Designing a minibinder for a Faecalibaculum tetratricopeptide repeat protein

The target is a tetratricopeptide repeat protein from Faecalibaculum, or possibly one domain of it.

Target sequence: MEQEILNDVIREYKTLMEAGDLPAALPLIRQAAHWGDLESQILAADLYMNTLQNPAEALEYTRLAALNGDTESLLNLGVMLRERREFDKAFYFIQKAAMAGCPRAYEPLAAMYMMGQGTPRDLQQAKYWNLQGLEADPENAGLQRQHRVLEKAGC

Starting minibinder, 68 residues: MSERTPRERFAEEFFAYLRARFRGEPADGEPPSPEADERFLERLRERYPRAYRYYARLFRRIARRLRR

Co-folded model of the target and the binder:
């Protein structure tokens, strides 16, 4: 029963979005997201970040999607928290994204180990995650630069 | 200061009412019934006539599911 009602709400907001009526769709999107619908959580985060210019709300819905197990949202949450200098929380979420196999998390995780952000400084862990990143994306200039810095430090 | 629109306020009251209906609880001092649902909708139409146009059909569909 509850799933059928969630589906009705989602169907309605998709219709409103197709008609271009974001003000009418948004309260339904928010409700579906709060009922735990992952697609709606990701959509709300995107709308608040990129259309409505409300980073605080975008953070809230990114957090919901991350806690719902969405790997991309784990990384996005971690990056947003790192930009806010909440390093302990950022490390937790970026590490979770990396351990779930999100390759885009490897460079930030290595950087946090190099700088001791949210974790004690650990150049061996930084080297490990840098190499995982280069294995996944060998032509990534940021990972290559990070690798050169680690080599100069005797790793 | 962020101000909520009439559609947002309508939706907040609408989903608060539905949450009470899911739980079989009274809303606005009324036990759940089809008649209470229609009185609720009439109150919302009086307060939010434009928002009512967008959501009344959705509400009635959901209310019918809750009667099962």
């Amino acid at each position: 029963m509850e799933q059928e009602i969630l589906n009705d709400v989602i169907r309605e907001y998709k219709t409103l979005m197709e008609a271009g009526d974001l003000p009418a769709a948004l309260p339904l999107i928010r409700q579906a997201a709060h009922w735990g619908d992952l697609e709606s959580q990701i959509l709300a985060a995107d709308l608040y970040m990129n259309t409505l210019q409300n980073p605080a709300e975008a953070l809230e819905y990114t957090r919901l999607a991350a806690l719902n197990g969405d790997t991309e949202s784990l990384l996005n949450l971690g990056v947003m928290l790192r930009e806010r200098r909440e390093f302990d929380k950022a490390f937790y979420f970026i590490q979770k994204a990396a351990m779930a196999g999100c390759p885009r998390a490897y460079e930030p995780l290595a950087a946090m180990y190099m700088m001791g952000q949210g974790t004690p400084r650990d150049l061996q862990q930084a080297k490990y995650w840098n190499l995982q990143g280069l294995e996944a994306d060998p032509e990534n200039a940021g990972l290559q630069r990070q690798h050169r810095v680690l080599e100069k430090a005797g790793c | 200061m962020s101000e909520r629109t009439p559609r947002e306020r309508f939706a907040e009251e609408f989903f608060a009412y539905l949450r009470a209906r899911f739980r079989g609880e009274p809303a606005d001092g009324e036990p759940p019934s089809p008649e209470a649902d229609e009185r609720f909708l009439e109150r919302l139409r009086e307060r939010y006539p434009r928002a009512y146009r967008y959501y009344a059909r959705l509400f009635r569909r959901i209310a019918r599911r809750l009667r099962r």

The site is mostly helical. It combines the target's acidic E2, E4, D8, E12 and D21 with a largely nonpolar surface that includes I5, V9, L16, P23, A24, P27, L28 and W35. The binder meets it with its first and third helices.

All structures and binding outcomes here are computed, not measured. Each variant makes one change to the baseline, meaning the best design so far.

1. If R7K is made in the binder's first helix, does binding suffer? No, it is predicted to hold steady. Arginine rests against target P23, while lysine lies against neighboring A24, and binder L66 loses its contact with target I5. One long, positive side chain seems to serve about as well as the other, so the baseline keeps R7.

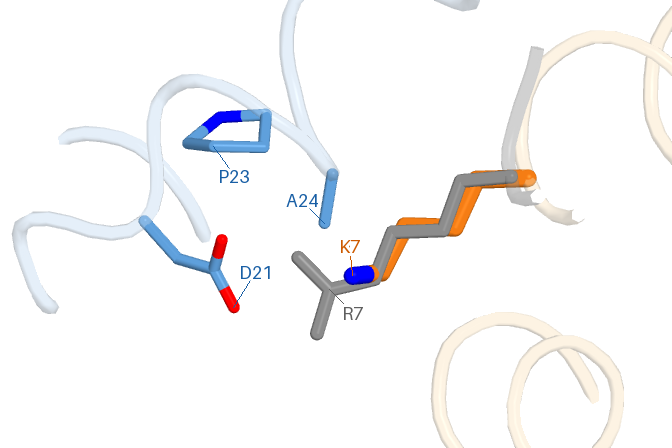
R7K is shown near target D21, P23 and A24, with the old side chain gray, the new one orange and target residues blue. In every panel, a dashed line is a polar contact in that particular model; the text counts only contacts that most of the models share.

2. Does R68F, at the binder's C-terminal end, strengthen or weaken the complex? It weakens the modelled complex. R68 only grazes target M1, and the phenylalanine variant cannot be placed reliably. Losing a positive charge near target E4 may be the cost, though that is an inference. R68 stays.

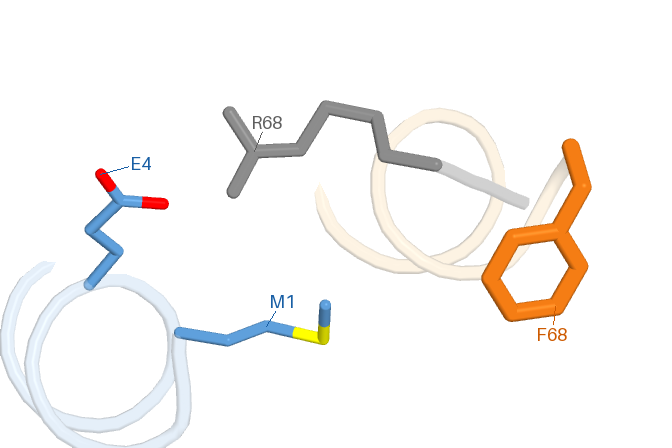
R68F is shown near target M1 and E4, with the variant laid onto the earlier design's pose.

3. What does F22A, in the first helix, do to affinity? It leaves predicted affinity about the same. The phenylalanine ring hardly reaches target I5, and alanine sits against target M1. Elsewhere, binder E8 and R23 form salt bridges with target R30 and E2, respectively, and binder R19 meets target W35. These additions bring no net benefit, and the change is set aside.

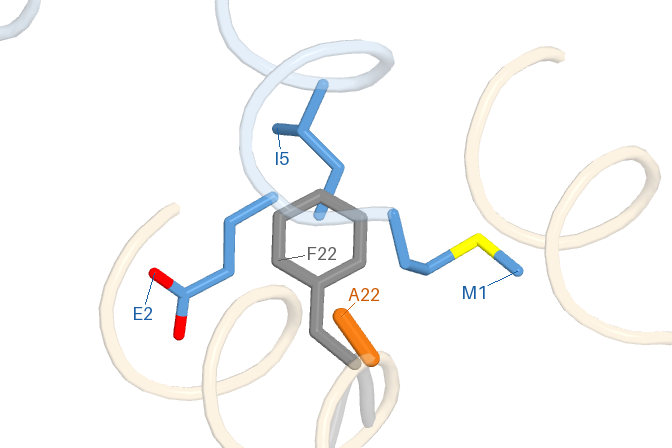
F22A is shown near target M1, E2 and I5, with the old binder laid onto the new pose.

4. Suppose we introduce F22Q: what happens to binding? Predicted binding increases. Glutamine brushes target E2 as well as I5, and its amide may suit that acidic neighbor better than a nonpolar ring does. Farther away, binder Y54 settles against target L16 and D21 and hydrogen bonds to D21, so the benefit may be partly indirect. Q22 joins the baseline.

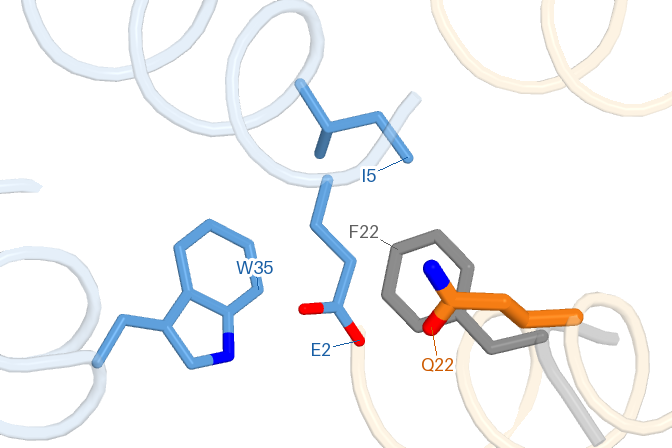
F22Q is shown with target E2, I5 and W35.

5. What is the net effect of R65L, in the third helix? A large loss in predicted binding. R65 lies against target E4 and forms salt bridges with E4 and D8, a helical turn apart. Leucine is shorter and uncharged, so it can make neither bridge, which probably explains why this variant has no dependable pose. The baseline keeps R65.

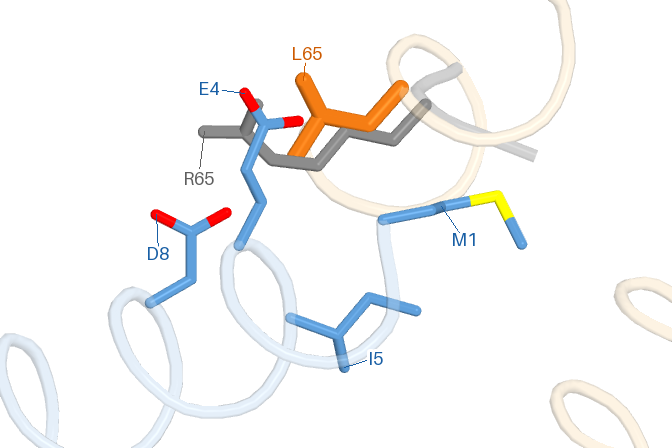
R65L is shown with target M1, E4, I5 and D8.

6. If Q22H is made, does binding suffer? Yes, it is predicted to suffer badly. Glutamine touches target E2 and I5 only lightly, yet the histidine variant cannot be positioned with confidence. Ring bulk alone is a poor explanation, since phenylalanine is accommodated here, and the contacts do not account for so large a loss. Q22 remains.

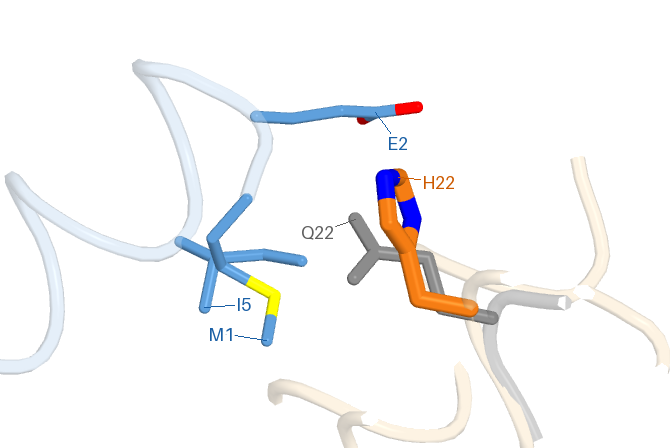
Q22H is shown with target M1, E2 and I5.

7. Does R4K, in the binder's N-terminal loop, strengthen or weaken the complex? It does neither in the prediction. R4 sits near target R30, where like charges could repel. Lysine keeps the charge but makes no lasting contact with the target. Ending that close approach apparently matters little, and the baseline is unchanged.

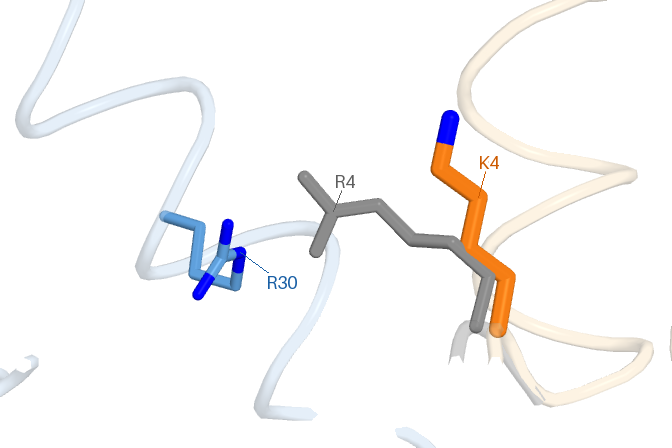
R4K is shown with target R30.

8. What does Y55F, in the third helix, do to affinity? It lowers predicted affinity sharply. Y55 leans on target L28 and hydrogen bonds to the backbone of target A24. Phenylalanine lacks only the hydroxyl, yet no reliable bound arrangement emerges. This suggests that the hydrogen bond helps fix the binder in place, and Y55 is retained.

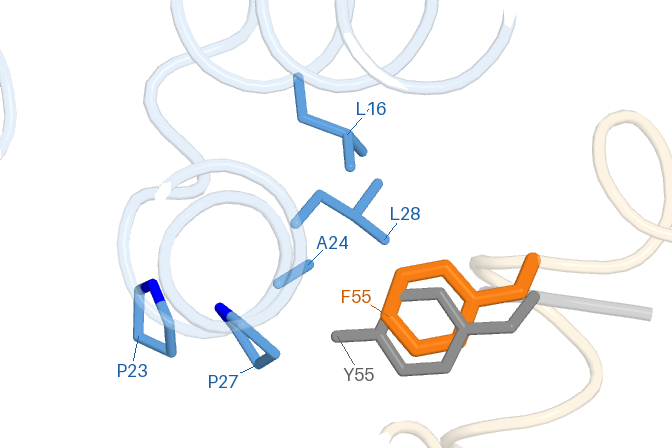
Y55F is shown with target L16, P23, A24, P27 and L28.

9. Suppose we introduce R65H: what happens to binding? Computed binding falls steeply, and the pose becomes uncertain. Histidine is polar, but it is shorter than arginine and mostly uncharged at neutral pH, making it a poor partner for target E4 and D8. Together with the leucine result, this points to a need for charge and reach. R65 stays.

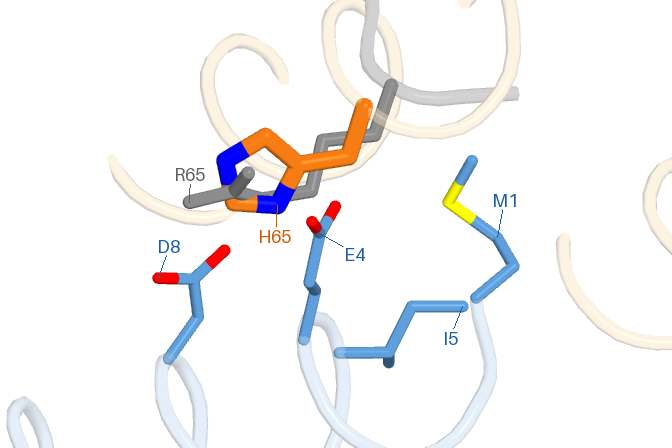
R65H is shown with target M1, E4, I5 and D8.

10. What is the net effect of giving the baseline R57D, in the third helix? A net loss in predicted binding. Neither side chain holds a steady contact with the target. Binder R65 gains packing against target D8, while binder Y54 loses its contact with target L16. Turning a positive charge negative near the target's acidic helix may be unfavorable even at a distance. R57 is kept.

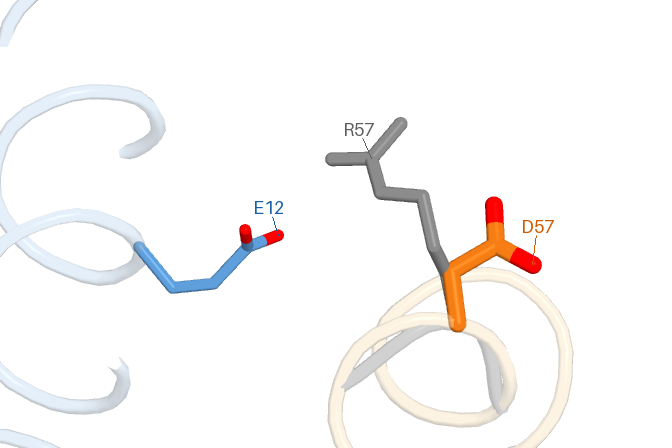
R57D is shown with target E12.

11. If Y55W is made, does binding suffer? Yes, the predicted loss is large, and the binder has no clear placement. Tryptophan can donate a hydrogen bond, but from a different position on a larger ring system. It probably cannot reach the backbone of target A24 while fitting against L28 as tyrosine does. With phenylalanine also falling short, aromatic character alone seems insufficient. Y55 remains.

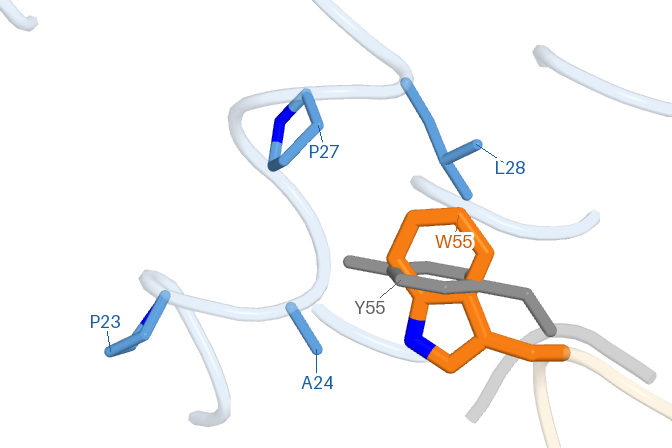
Y55W is shown with target P23, A24, P27 and L28.

12. Does R4D strengthen or weaken the complex? Neither, by the calculation. Aspartate could in principle turn arginine's repulsion of target R30 into attraction, but it forms no persistent contact. Since arginine, lysine and aspartate all fare alike, this loop position seems to contribute little. The baseline keeps R4.

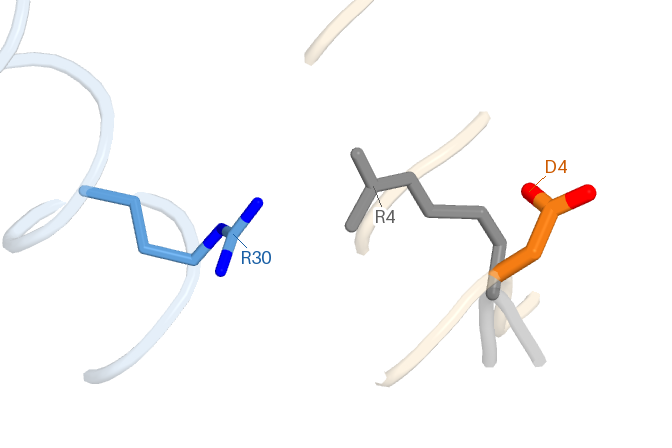
R4D is shown with target R30.

13. What does F14M, in the first helix, do to affinity? It raises predicted affinity. Neither phenylalanine nor methionine stays in contact with the target, but binder Q22 now hydrogen bonds to target E2. The more flexible methionine may let the helix settle differently, although the contacts do not establish how. M14 is carried forward alongside Q22.

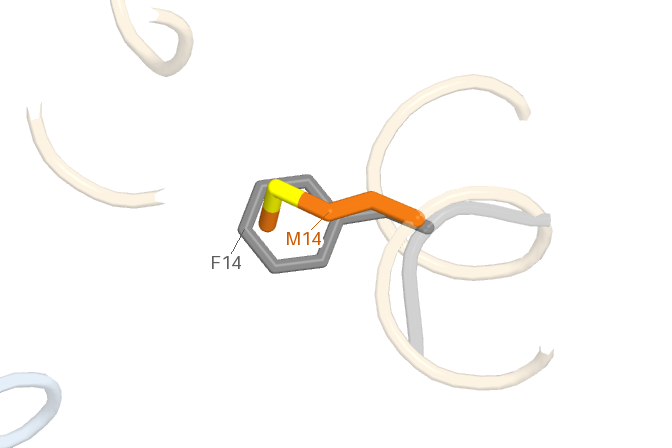
F14M is shown with no target residue close enough to be drawn.

14. Suppose we introduce R61Y, in the third helix: what happens to binding? It is predicted to decrease greatly. R61 lies against target D8, though it is also close to the positive target R11. Tyrosine would remove that possible repulsion, yet the variant yields no trustworthy pose. A flexible, positive side chain probably suits this acidic stretch better than a broad, neutral ring. R61 stays.

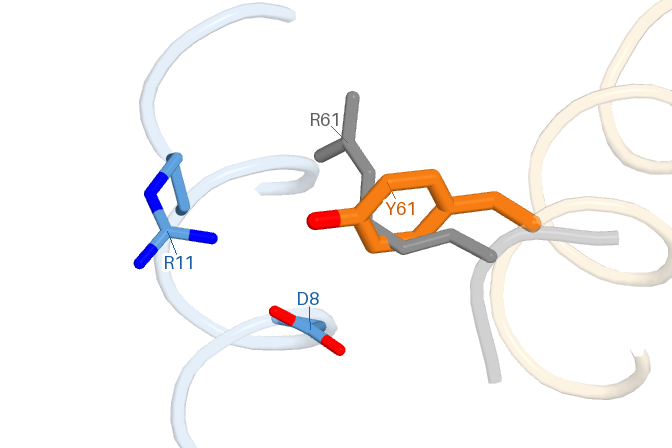
R61Y is shown with target D8 and R11.

15. What is the net effect of I62Y, also in the third helix? A heavy loss in modelled binding. Binder I62 nestles against target I5, a match between compact, nonpolar side chains. With tyrosine, the binder's position is unresolved. The longer ring and its polar tip plausibly do not fit where these helices meet, and I62 is retained.

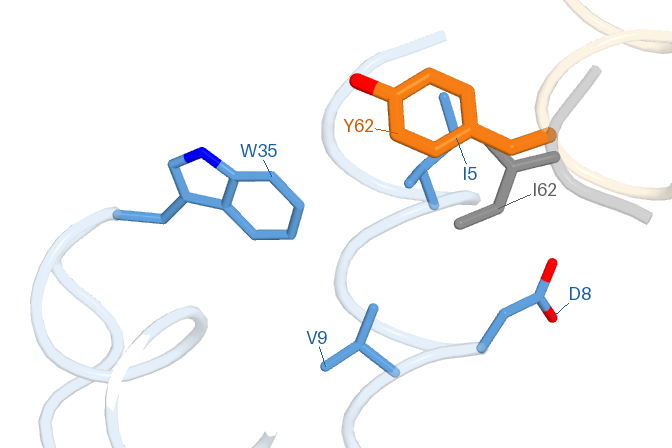
I62Y is shown with target I5, D8, V9 and W35.

16. If L58R is made in the third helix, does binding suffer? Yes, severely, according to the prediction. L58 fits among target D8, V9, E12 and L28, whereas the arginine variant has no convincing pose. The acids might seem to invite a positive charge, but arginine would probably have to bury that charge against V9 and L28. The baseline keeps L58.

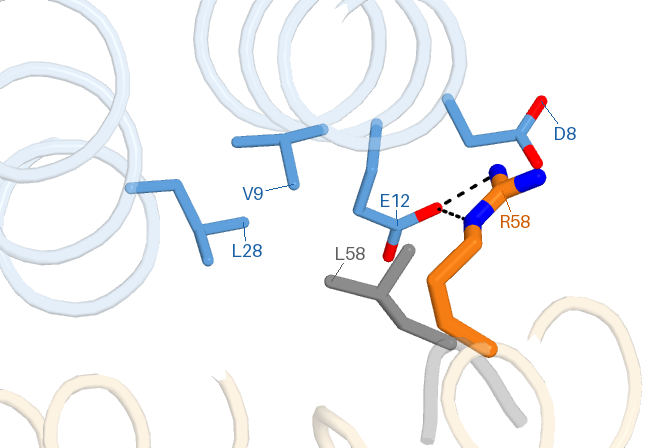
L58R is shown with target D8, V9, E12 and L28.

17. Does R7Y strengthen or weaken the complex? It strengthens the predicted complex. In this baseline R7 rests on target P23 and A24, and tyrosine keeps both contacts, while binder Y55 gains packing against target A24. A flat ring may cover this small nonpolar patch better than the mobile, charged chain of arginine or lysine. Y7 enters the baseline.

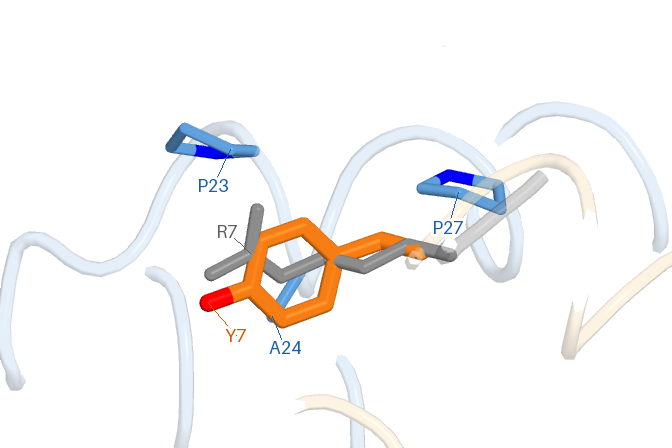
R7Y is shown with target P23, A24 and P27.

18. What does L58F do to affinity? It lowers computed affinity. Phenylalanine keeps leucine's contacts with target D8, V9 and E12 but loses L28. Nearby, binder I62 gains contact with target D8 as binder R61 loses it. Staying nonpolar appears less disruptive than introducing arginine, but leucine's shape seems to matter too. L58 remains.

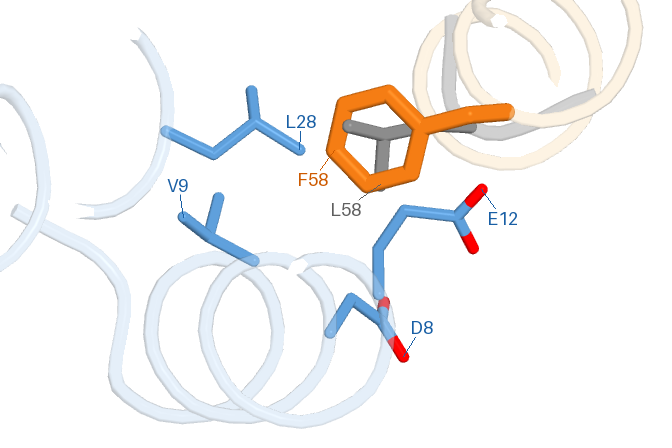
L58F is shown with target D8, V9, E12 and L28.

19. Suppose we introduce R61K: what happens to binding? It is expected to stay about where it is. Lysine preserves arginine's packing against target D8 and adds a salt bridge to it, but also comes close to target R11. Attraction and repulsion may roughly cancel, and the baseline keeps R61.

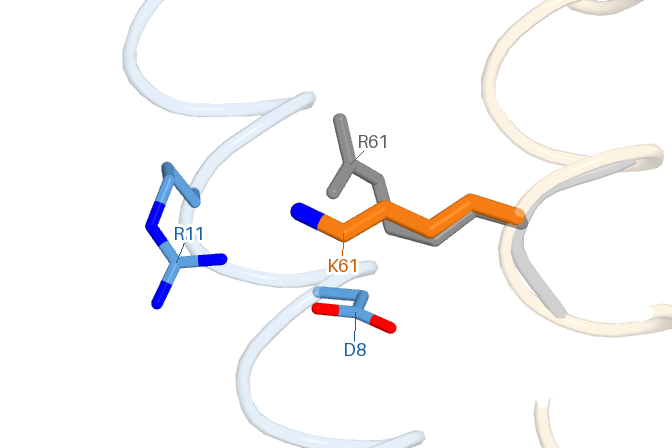
R61K is shown with target D8 and R11.

The best design overall carries R7Y, F14M and F22Q, and is predicted to bind far better than the start.

Final sequence: MSERTPYERFAEEMFAYLRARQRGEPADGEPPSPEADERFLERLRERYPRAYRYYARLFRRIARRLRR

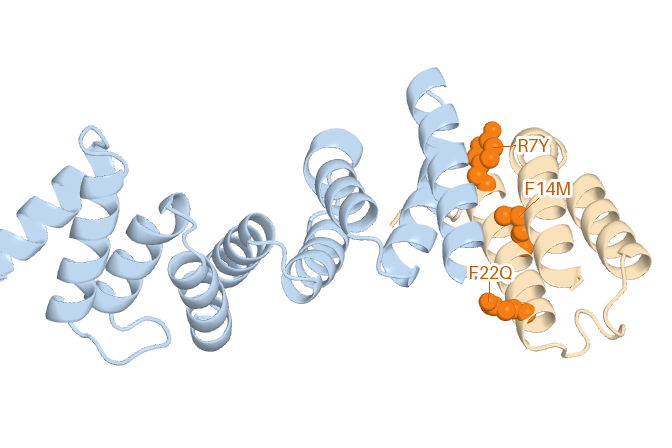
The whole final complex is shown with the target pale blue, the binder pale orange and the side chains that differ from the start as orange spheres.

What, then, does this target want from a binder? The predictions favor a third helix with closely fitted side chains: Y55 hydrogen bonding to the backbone of target A24, L58 reaching target V9 and L28, and I62 against target I5. Beside these they favor long, positive side chains, with arginine at binder position 65 bridging target E4 and D8, and arginine or lysine at 61. They also favor keeping binder R57 and R68, the latter pairing with target E4 in the final model.

On the binder's first helix, the predictions favor Y7 over target P23 and A24, Q22 hydrogen bonding to target E2, and M14 away from direct contact. Binder F15 lies against target V9, L28, Q31 and W35, and binder E8, Y54 and L66 add further packing, though no variant tests these positions.

The binder changes to avoid, on these predictions, are other aromatic rings at 55, arginine or phenylalanine at 58, tyrosine at 61 or 62, histidine at 22, an acid at 57, and loss of the positive side chain at 65 or 68.